The target was a DUF4873 domain-containing protein from Streptomyces, possibly a single domain of a longer chain. Its binding site combined a helical patch bearing aromatic side chains with neighboring strands and loops, and the binder was a nanobody.

Target sequence: MTTYDGPATVTAGGTEYEVTARLTSTSTEWYGSLDVPDGEAAWAIFNTDDHTLRIGDREASFVAQGAGTDMDIQGSGRPPFGS

Starting nanobody: EVQLVESGGGLVQAGESLRLSCAASGSIPPIYVIGWYRQPPGKQREGVAAIDSYDVTIYAESVKGRFAISKANAKNTVYLQMNSLRPEDTAVYYCKVAQRTSIYWGQGTQVTVSS

This is the structural model for those sequences.
Amino acid sequence: MTTYDGPATVTAGGTEYEVTARLTSTSTEWYGSLDVPDGEAAWAIFNTDDHTLRIGDREASFVAQGAGTDMDIQGSGRPPFGS
Amino acid sequence: EVQLVESGGGLVQAGESLRLSCAASGSIPPIYVIGWYRQPPGKQREGVAAIDSYDVTIYAESVKGRFAISKANAKNTVYLQMNSLRPEDTAVYYCKVAQRTSIYWGQGTQVTVSS
Repeated sequence: MTTYDGPATVTAGGTEYEVTARLTSTSTEWYGSLDVPDGEAAWAIFNTDDHTLRIGDREASFVAQGAGTDMDIQGSGRPPFGS
Repeated sequence: EVQLVESGGGLVQAGESLRLSCAASGSIPPIYVIGWYRQPPGKQREGVAAIDSYDVTIYAESVKGRFAISKANAKNTVYLQMNSLRPEDTAVYYCKVAQRTSIYWGQGTQVTVSS
């Protein structure tokens, strides 16, 4: 079980948004929440199907599970954090 | 697994109202976001409105004050009330559910607004 609390970048619709992520990974999944900077960024995430979360030089897809600036997410594939 | 069926579309005159329904079948998870998107003729699909499991709502600027999204949890159904319709609202309207690792789309329902 690994955690990450810090800055991250969301790419939605070809535009990058700086967010703060509070994430957890287990042996089978990764998930957590994003603190999205404003309503424009939250709308952009809602308005696109493909999102990636980047931390350092690693990135992974996720599914947004919320509609506001404090947004739950469920990760797809390998987490973009941890060892 | 979730299946989504939209209904309520049709042909209306500008200024009239329609109510779209998105009925979900299958297991409904406790955490989700469900939304309406539309694809106007010859354009890319765009977001219209969304509601999450905590009843937080968001709307495209072009529909604020005219459209209202709501849900009836007992029926596993989400509604889009569309008032003061304009020809620019003409599109195929789709519902989408995002939950956990999965995204599900409905087949779409046509809304046509004549002037």

Residues are numbered sequentially along each chain, not by an antibody scheme. The target's helical patch included Ala42, Trp43, Phe46 and Asn47, while the stretch from Val63 to Gly68 ran from strand into loop. Thr28, Glu29, Asp49, Asp72, Gln74 and Gly75 completed the site.

All structures and outcomes here were computed, so they reflect a model's picture of the interface and no laboratory measurement. Each mutant was built on, and compared with, the best nanobody so far, called the template.

The first mutant was Y59M/R100G. Tyr59 in CDR2 only grazed the target's Trp43, while Arg100 in CDR3 formed a salt bridge with the target's Glu29 and rested against Gln74. The pair outperformed the starting design in silico and became the template. Met59 remained peripheral, but the backbone of Gly100 hydrogen-bonded to the target's Gln65. Glycine's flexibility may have let the loop settle well enough to repay the lost salt bridge, although neither replacement was tested alone.

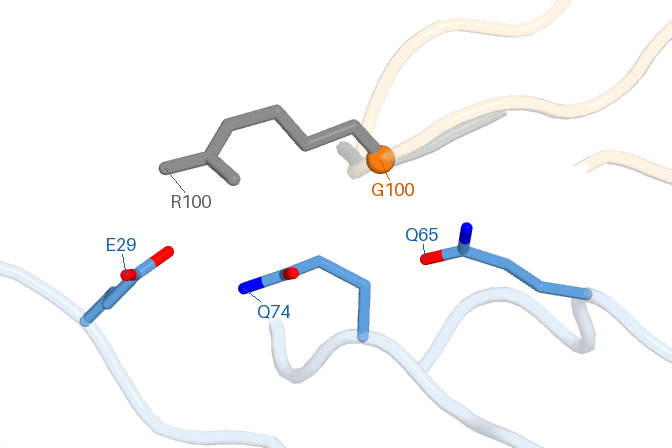
R100G near target Glu29, Gln65 and Gln74, with the old side chain gray, the new one orange and target residues blue. Here and below, any dashes link polar atoms that lie close in one sampled model; the text counts only contacts that most of the models share.

In D52E/Y54F/T101S, the CDR2 residue Asp52 had lain against the target's Gly66 and Ala67 and hydrogen-bonded to the Ala67 backbone. Tyr54 had brushed the target's Asp72, and Thr101 the area around Val63 and Gln74. The calculation strongly disfavored this mutant and could not place it reliably on the target. Glutamate's extra methylene may have spoiled a closely fitted hydrogen bond, but the other replacements could also have been responsible.

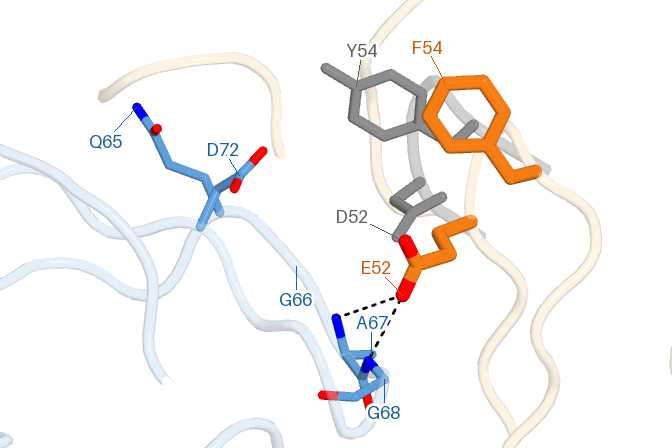
D52E and Y54F beside target Gln65 to Gly68 and Asp72.

V33L altered a CDR1 valine that sat against the target's Gln65 and Gly66. The predicted effect was large and positive, and the mutant became the template. Leu33 also reached the target's Ala67, while the binder's Val56 gained contact with Ala67 and its Ile58 with Ala42. Small target residues leave their backbone accessible, and the longer nonpolar side chain probably covered this surface better and helped seat CDR2.

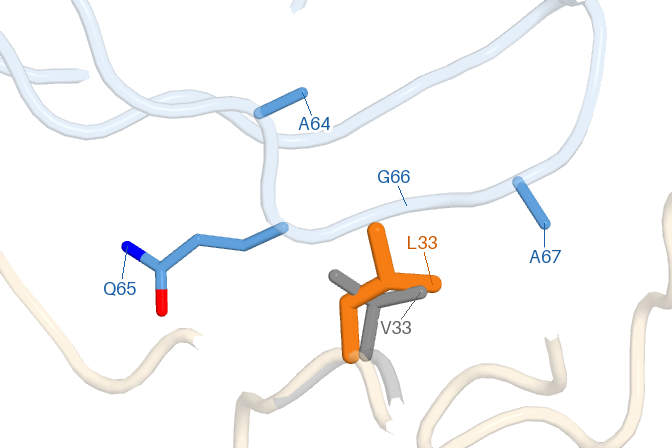
V33L beside target Ala64, Gln65, Gly66 and Ala67.

Y32F removed the hydroxyl from a CDR1 tyrosine at the fringe of the target's Gln65. The calculation was essentially indifferent, and the template was kept. Phe32 made the same glancing contact, suggesting that the hydroxyl had contributed little.

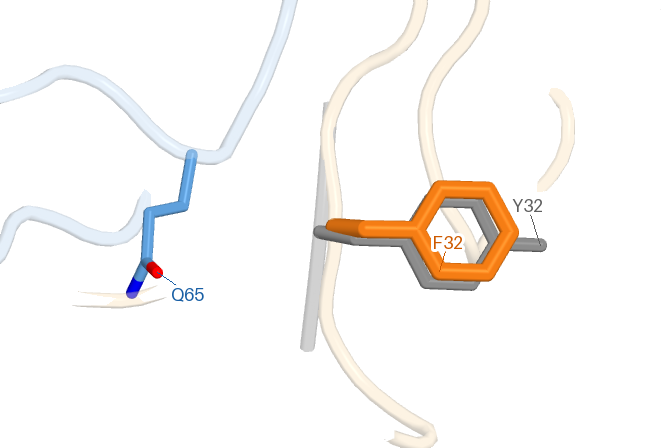
Y32F next to target Gln65.

V56W/T57I changed adjacent CDR2 residues, of which Val56 leaned on the target's Ala67 and Thr57 hardly met it. This mutant underperformed in silico. Trp56 lay against the target's Gly68 instead, and Ile57 stayed marginal. The indole may have been too bulky for the valine's place, though its effect was not isolated.

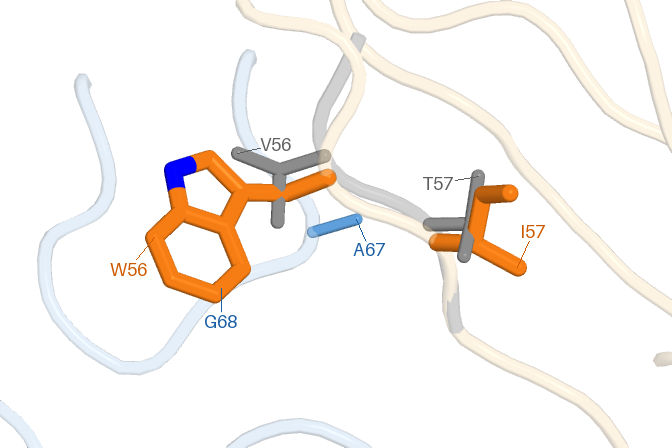
V56W and T57I by target Ala67 and Gly68.

L33H put an imidazole where leucine covered the target's Gln65, Gly66 and Ala67. It was predicted to weaken binding greatly. His33 no longer reached Ala67, and the binder also lost the contacts of Ile31 with target Gln65 and of Val56 with Ala67. A flat, polar ring apparently could not reproduce leucine's fit.

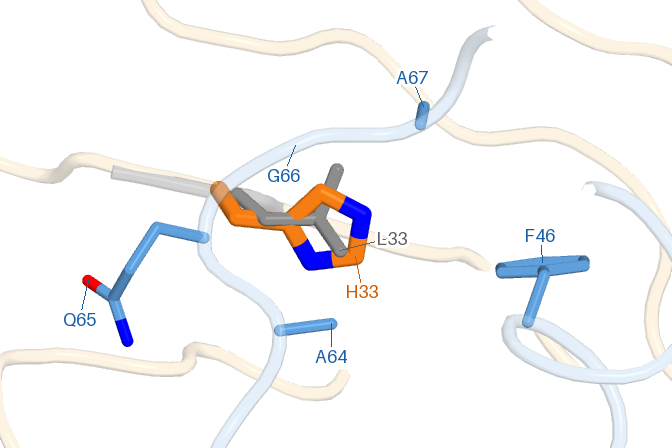
L33H with target Phe46 and Ala64 to Ala67.

Next came P29S/Y32F/T101R. The binder's Pro29 had no lasting target contact, Tyr32 skimmed the target's Gln65, and Thr101 lay loosely near Val63, Gln74 and Gly75. The calculation favored the combination, which became the template. Arg101 hydrogen-bonded to the backbone of the target's Thr28 and lay against Gln74, while Ser29 and Phe32 added no contacts. Arginine's long reach was the likeliest explanation, since Y32F alone had been neutral, but P29S could have helped by changing the shape of CDR1.

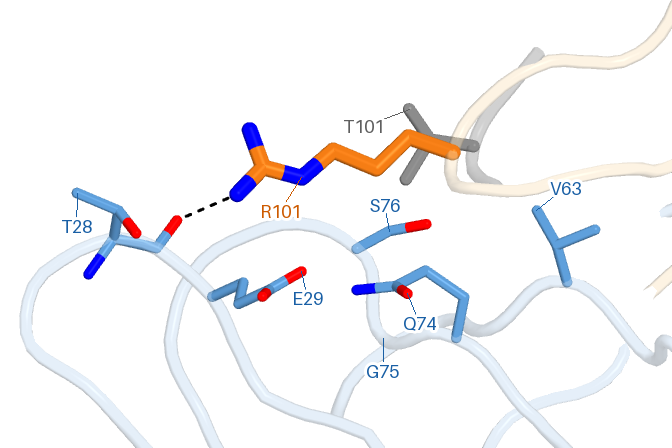
T101R among target Thr28, Glu29, Val63, Gln74, Gly75 and Ser76.

A50D/I58L involved the part of CDR2 facing the helical patch. Ala50 touched the target's Phe46, and Ile58 fitted among Ala42, Trp43, Phe46 and Ala67. The predicted effect was strongly negative, and no dependable binding arrangement emerged. Burying a carboxylate against an aromatic ring would be costly, and leucine's different branching may have added to the problem.

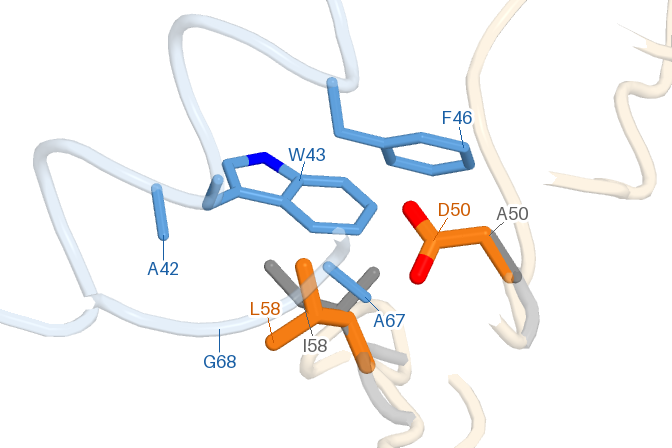
A50D and I58L, overlaid on the template's pose, with target Ala42, Trp43, Phe46, Ala67 and Gly68.

V56I added a methylene to the binder valine resting on the target's Ala67. Predicted binding hardly moved, so the template stayed. Ile56 kept the same contact, suggesting room for a slightly larger branched side chain but no reward for it.

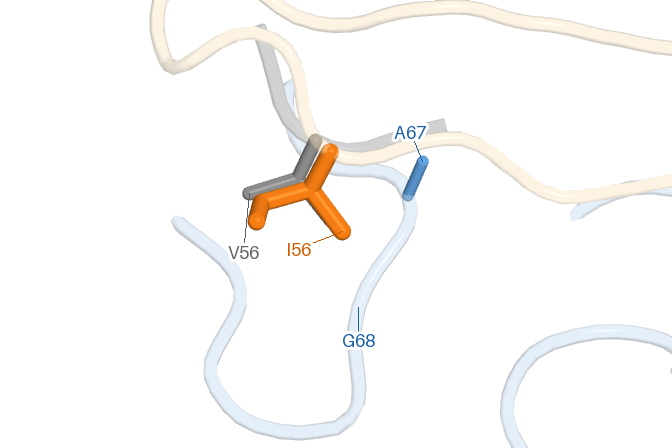
V56I beside target Ala67 and Gly68.

L33Q placed an amide where leucine met the target's Gln65 to Ala67. The mutant underperformed by a wide margin in silico. Gln33 still touched the target's Gln65 and hydrogen-bonded to the Gly66 backbone, but it lost Ala67. The binder's Val56 also left Ala67, and Gly100 lost its hydrogen bond to Gln65. A new polar bond apparently could not make up for the lost nonpolar fit and the disturbed neighbors.

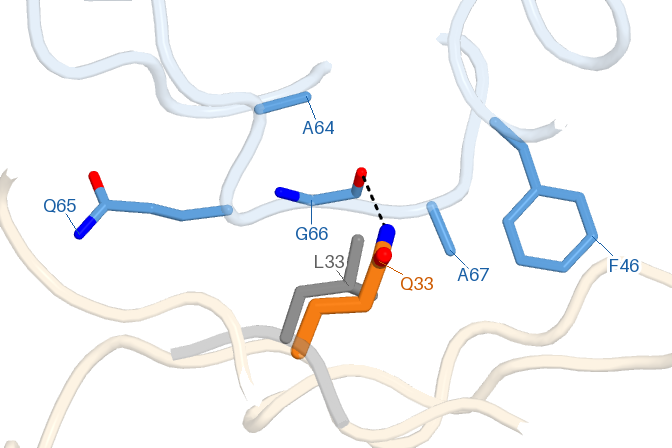
L33Q with target Phe46 and Ala64 to Ala67.

Y54W/I58A enlarged a binder residue that grazed the target's Asp72 and shortened the one nestled among Ala42, Trp43, Phe46 and Ala67. The calculation heavily disfavored it. Trp54 remained peripheral, and Ala58 kept only Trp43. The binder also lost the contacts of Ile31 with target Asp72 and of Ile103 with target Val63. A cavity at position 58 was the probable cause, although Y54W may have contributed.

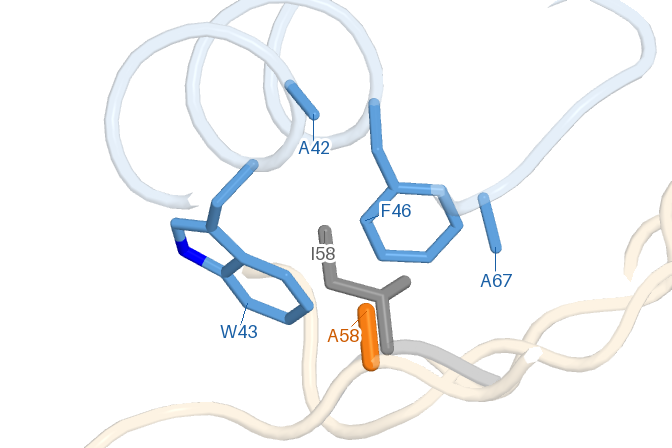
I58A facing target Ala42, Trp43, Phe46 and Ala67.

L33V restored the original valine where leucine spanned the target's Gln65 to Ala67. The reversion was predicted to weaken binding. Both Val33 and the binder's Val56 lost the target's Ala67, mirroring the earlier gain. Valine cost less than histidine or glutamine had, which suggested that nonpolar character and reach both mattered.

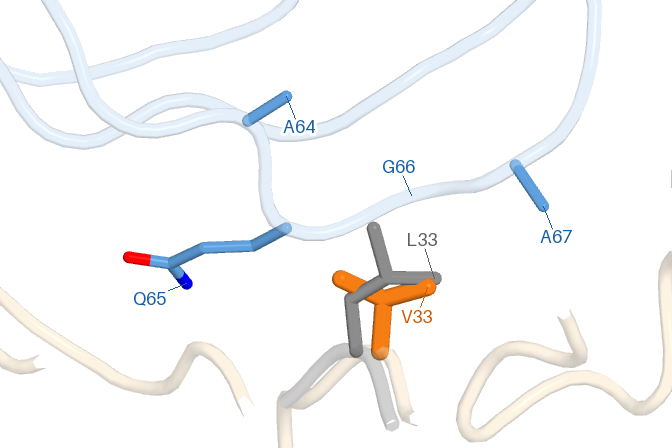
L33V beside target Ala64 to Ala67.

L33E/T57Q/I103L replaced the same leucine over the target's Gln65 to Ala67, along with Thr57, at the edge of Ala67, and CDR3's Ile103, which touched the target's Val63. The predicted effect was severely negative, and the model found no convincing placement. A partly buried charge at position 33 would fit the pattern of the polar replacements there, but the three changes could not be separated.

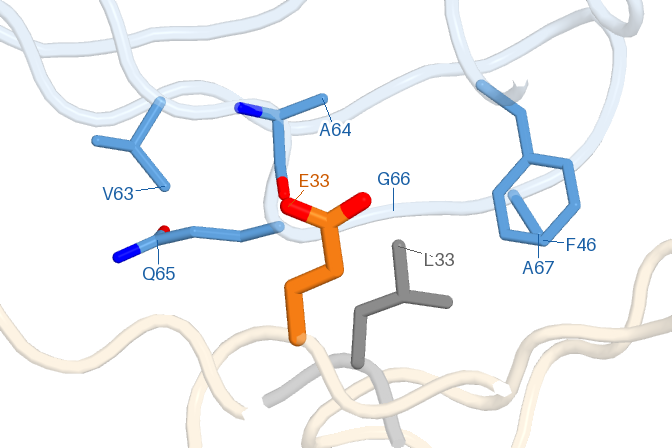
L33E with target Phe46 and Val63 to Ala67.

In I31K/V56I/M59Y, CDR1's Ile31 had contacted the target's Gln65 and Asp72, Val56 had rested on Ala67, and Met59 had brushed Trp43. The mutant performed about as well as the template in silico and was not carried forward. Lys31 formed a salt bridge with Asp72 but gave up Gln65, while positions 56 and 59 kept their contacts. The binder's Arg101 gained contact with target Glu29, and Ile103 lost Val63. Gains and losses may simply have balanced.

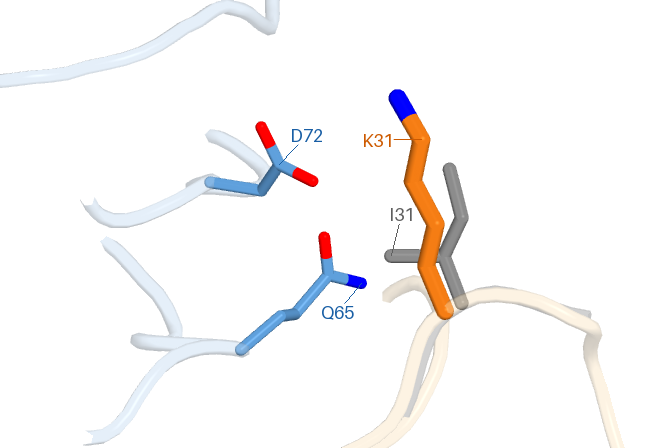
I31K near target Gln65 and Asp72.

I31K/I34V/M59Y again changed Ile31, against the target's Gln65 and Asp72, and Met59, near Trp43, this time with Ile34, which made no consistent target contact. The calculation showed no real preference, and the template stood. Lys31 again paired with Asp72, while Val34 and Tyr59 added nothing new. Exposed salt bridges compete with water, which may explain why this one brought no net gain.

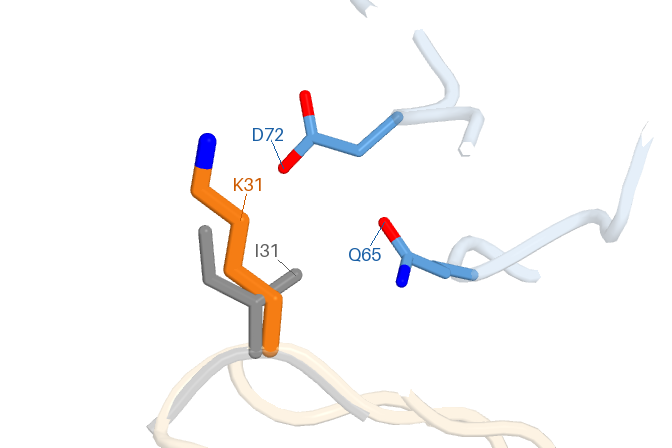
I31K with target Gln65 and Asp72.

I31Q/I58V changed the binder isoleucine against the target's Gln65 and Asp72 and the one among Ala42, Trp43, Phe46 and Ala67. It was disfavored by the calculation. Gln31 only skimmed its partners, and the shorter Val58 lost Ala42. Looser packing at either position could have accounted for the result.

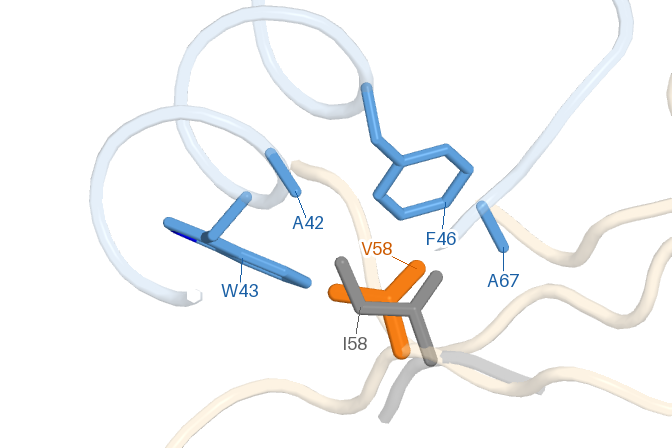
I58V facing target Ala42, Trp43, Phe46 and Ala67.

The best design overall carried P29S/Y32F/V33L/Y59M/R100G/T101R. It far outperformed the starting nanobody in silico, and its interface was predicted with confidence.

Final nanobody: EVQLVESGGGLVQAGESLRLSCAASGSISPIFLIGWYRQPPGKQREGVAAIDSYDVTIMAESVKGRFAISKANAKNTVYLQMNSLRPEDTAVYYCKVAQGRSIYWGQGTQVTVSS

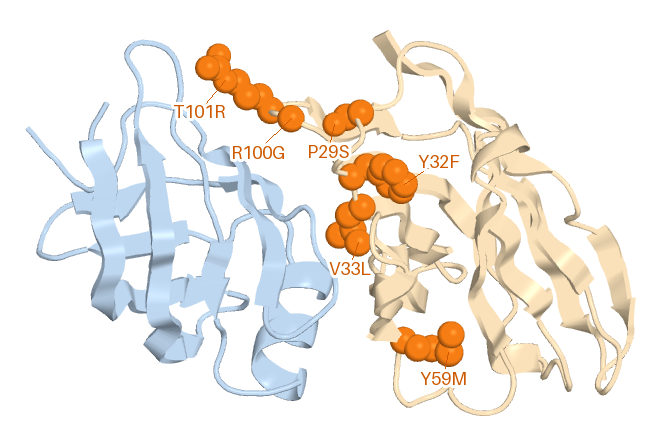
The whole final complex, with the target pale blue, the binder pale orange and side chains that differ from the start as orange spheres.

For this target, the predictions favored close nonpolar packing over Gln65 to Ala67 and the helical patch. The clearest preference was for leucine at binder position 33, where valine seemed too short and polar side chains fared much worse. The binder's Ile58, Ala50 and Asp52 appeared worth keeping, though they were changed only in combinations. Position 56 accepted valine or isoleucine. The framework residues Tyr37, Gly47 and Ala60 met the target's Phe46, Asn47 and Trp43, respectively, and were never varied.

In CDR3, the favored designs had a flexible Gly100, a long Arg101 reaching the target's Thr28 backbone, and Ile103 against target Val63. Binder positions 32 and 59 seemed tolerant, and position 31 accepted lysine as well as isoleucine. The calculations argued against polarity at position 33 and, less directly, against charge at 50, great bulk at 56 and shortening at 58. An added hydrogen bond or salt bridge brought no predicted advantage when nonpolar packing was given up for it.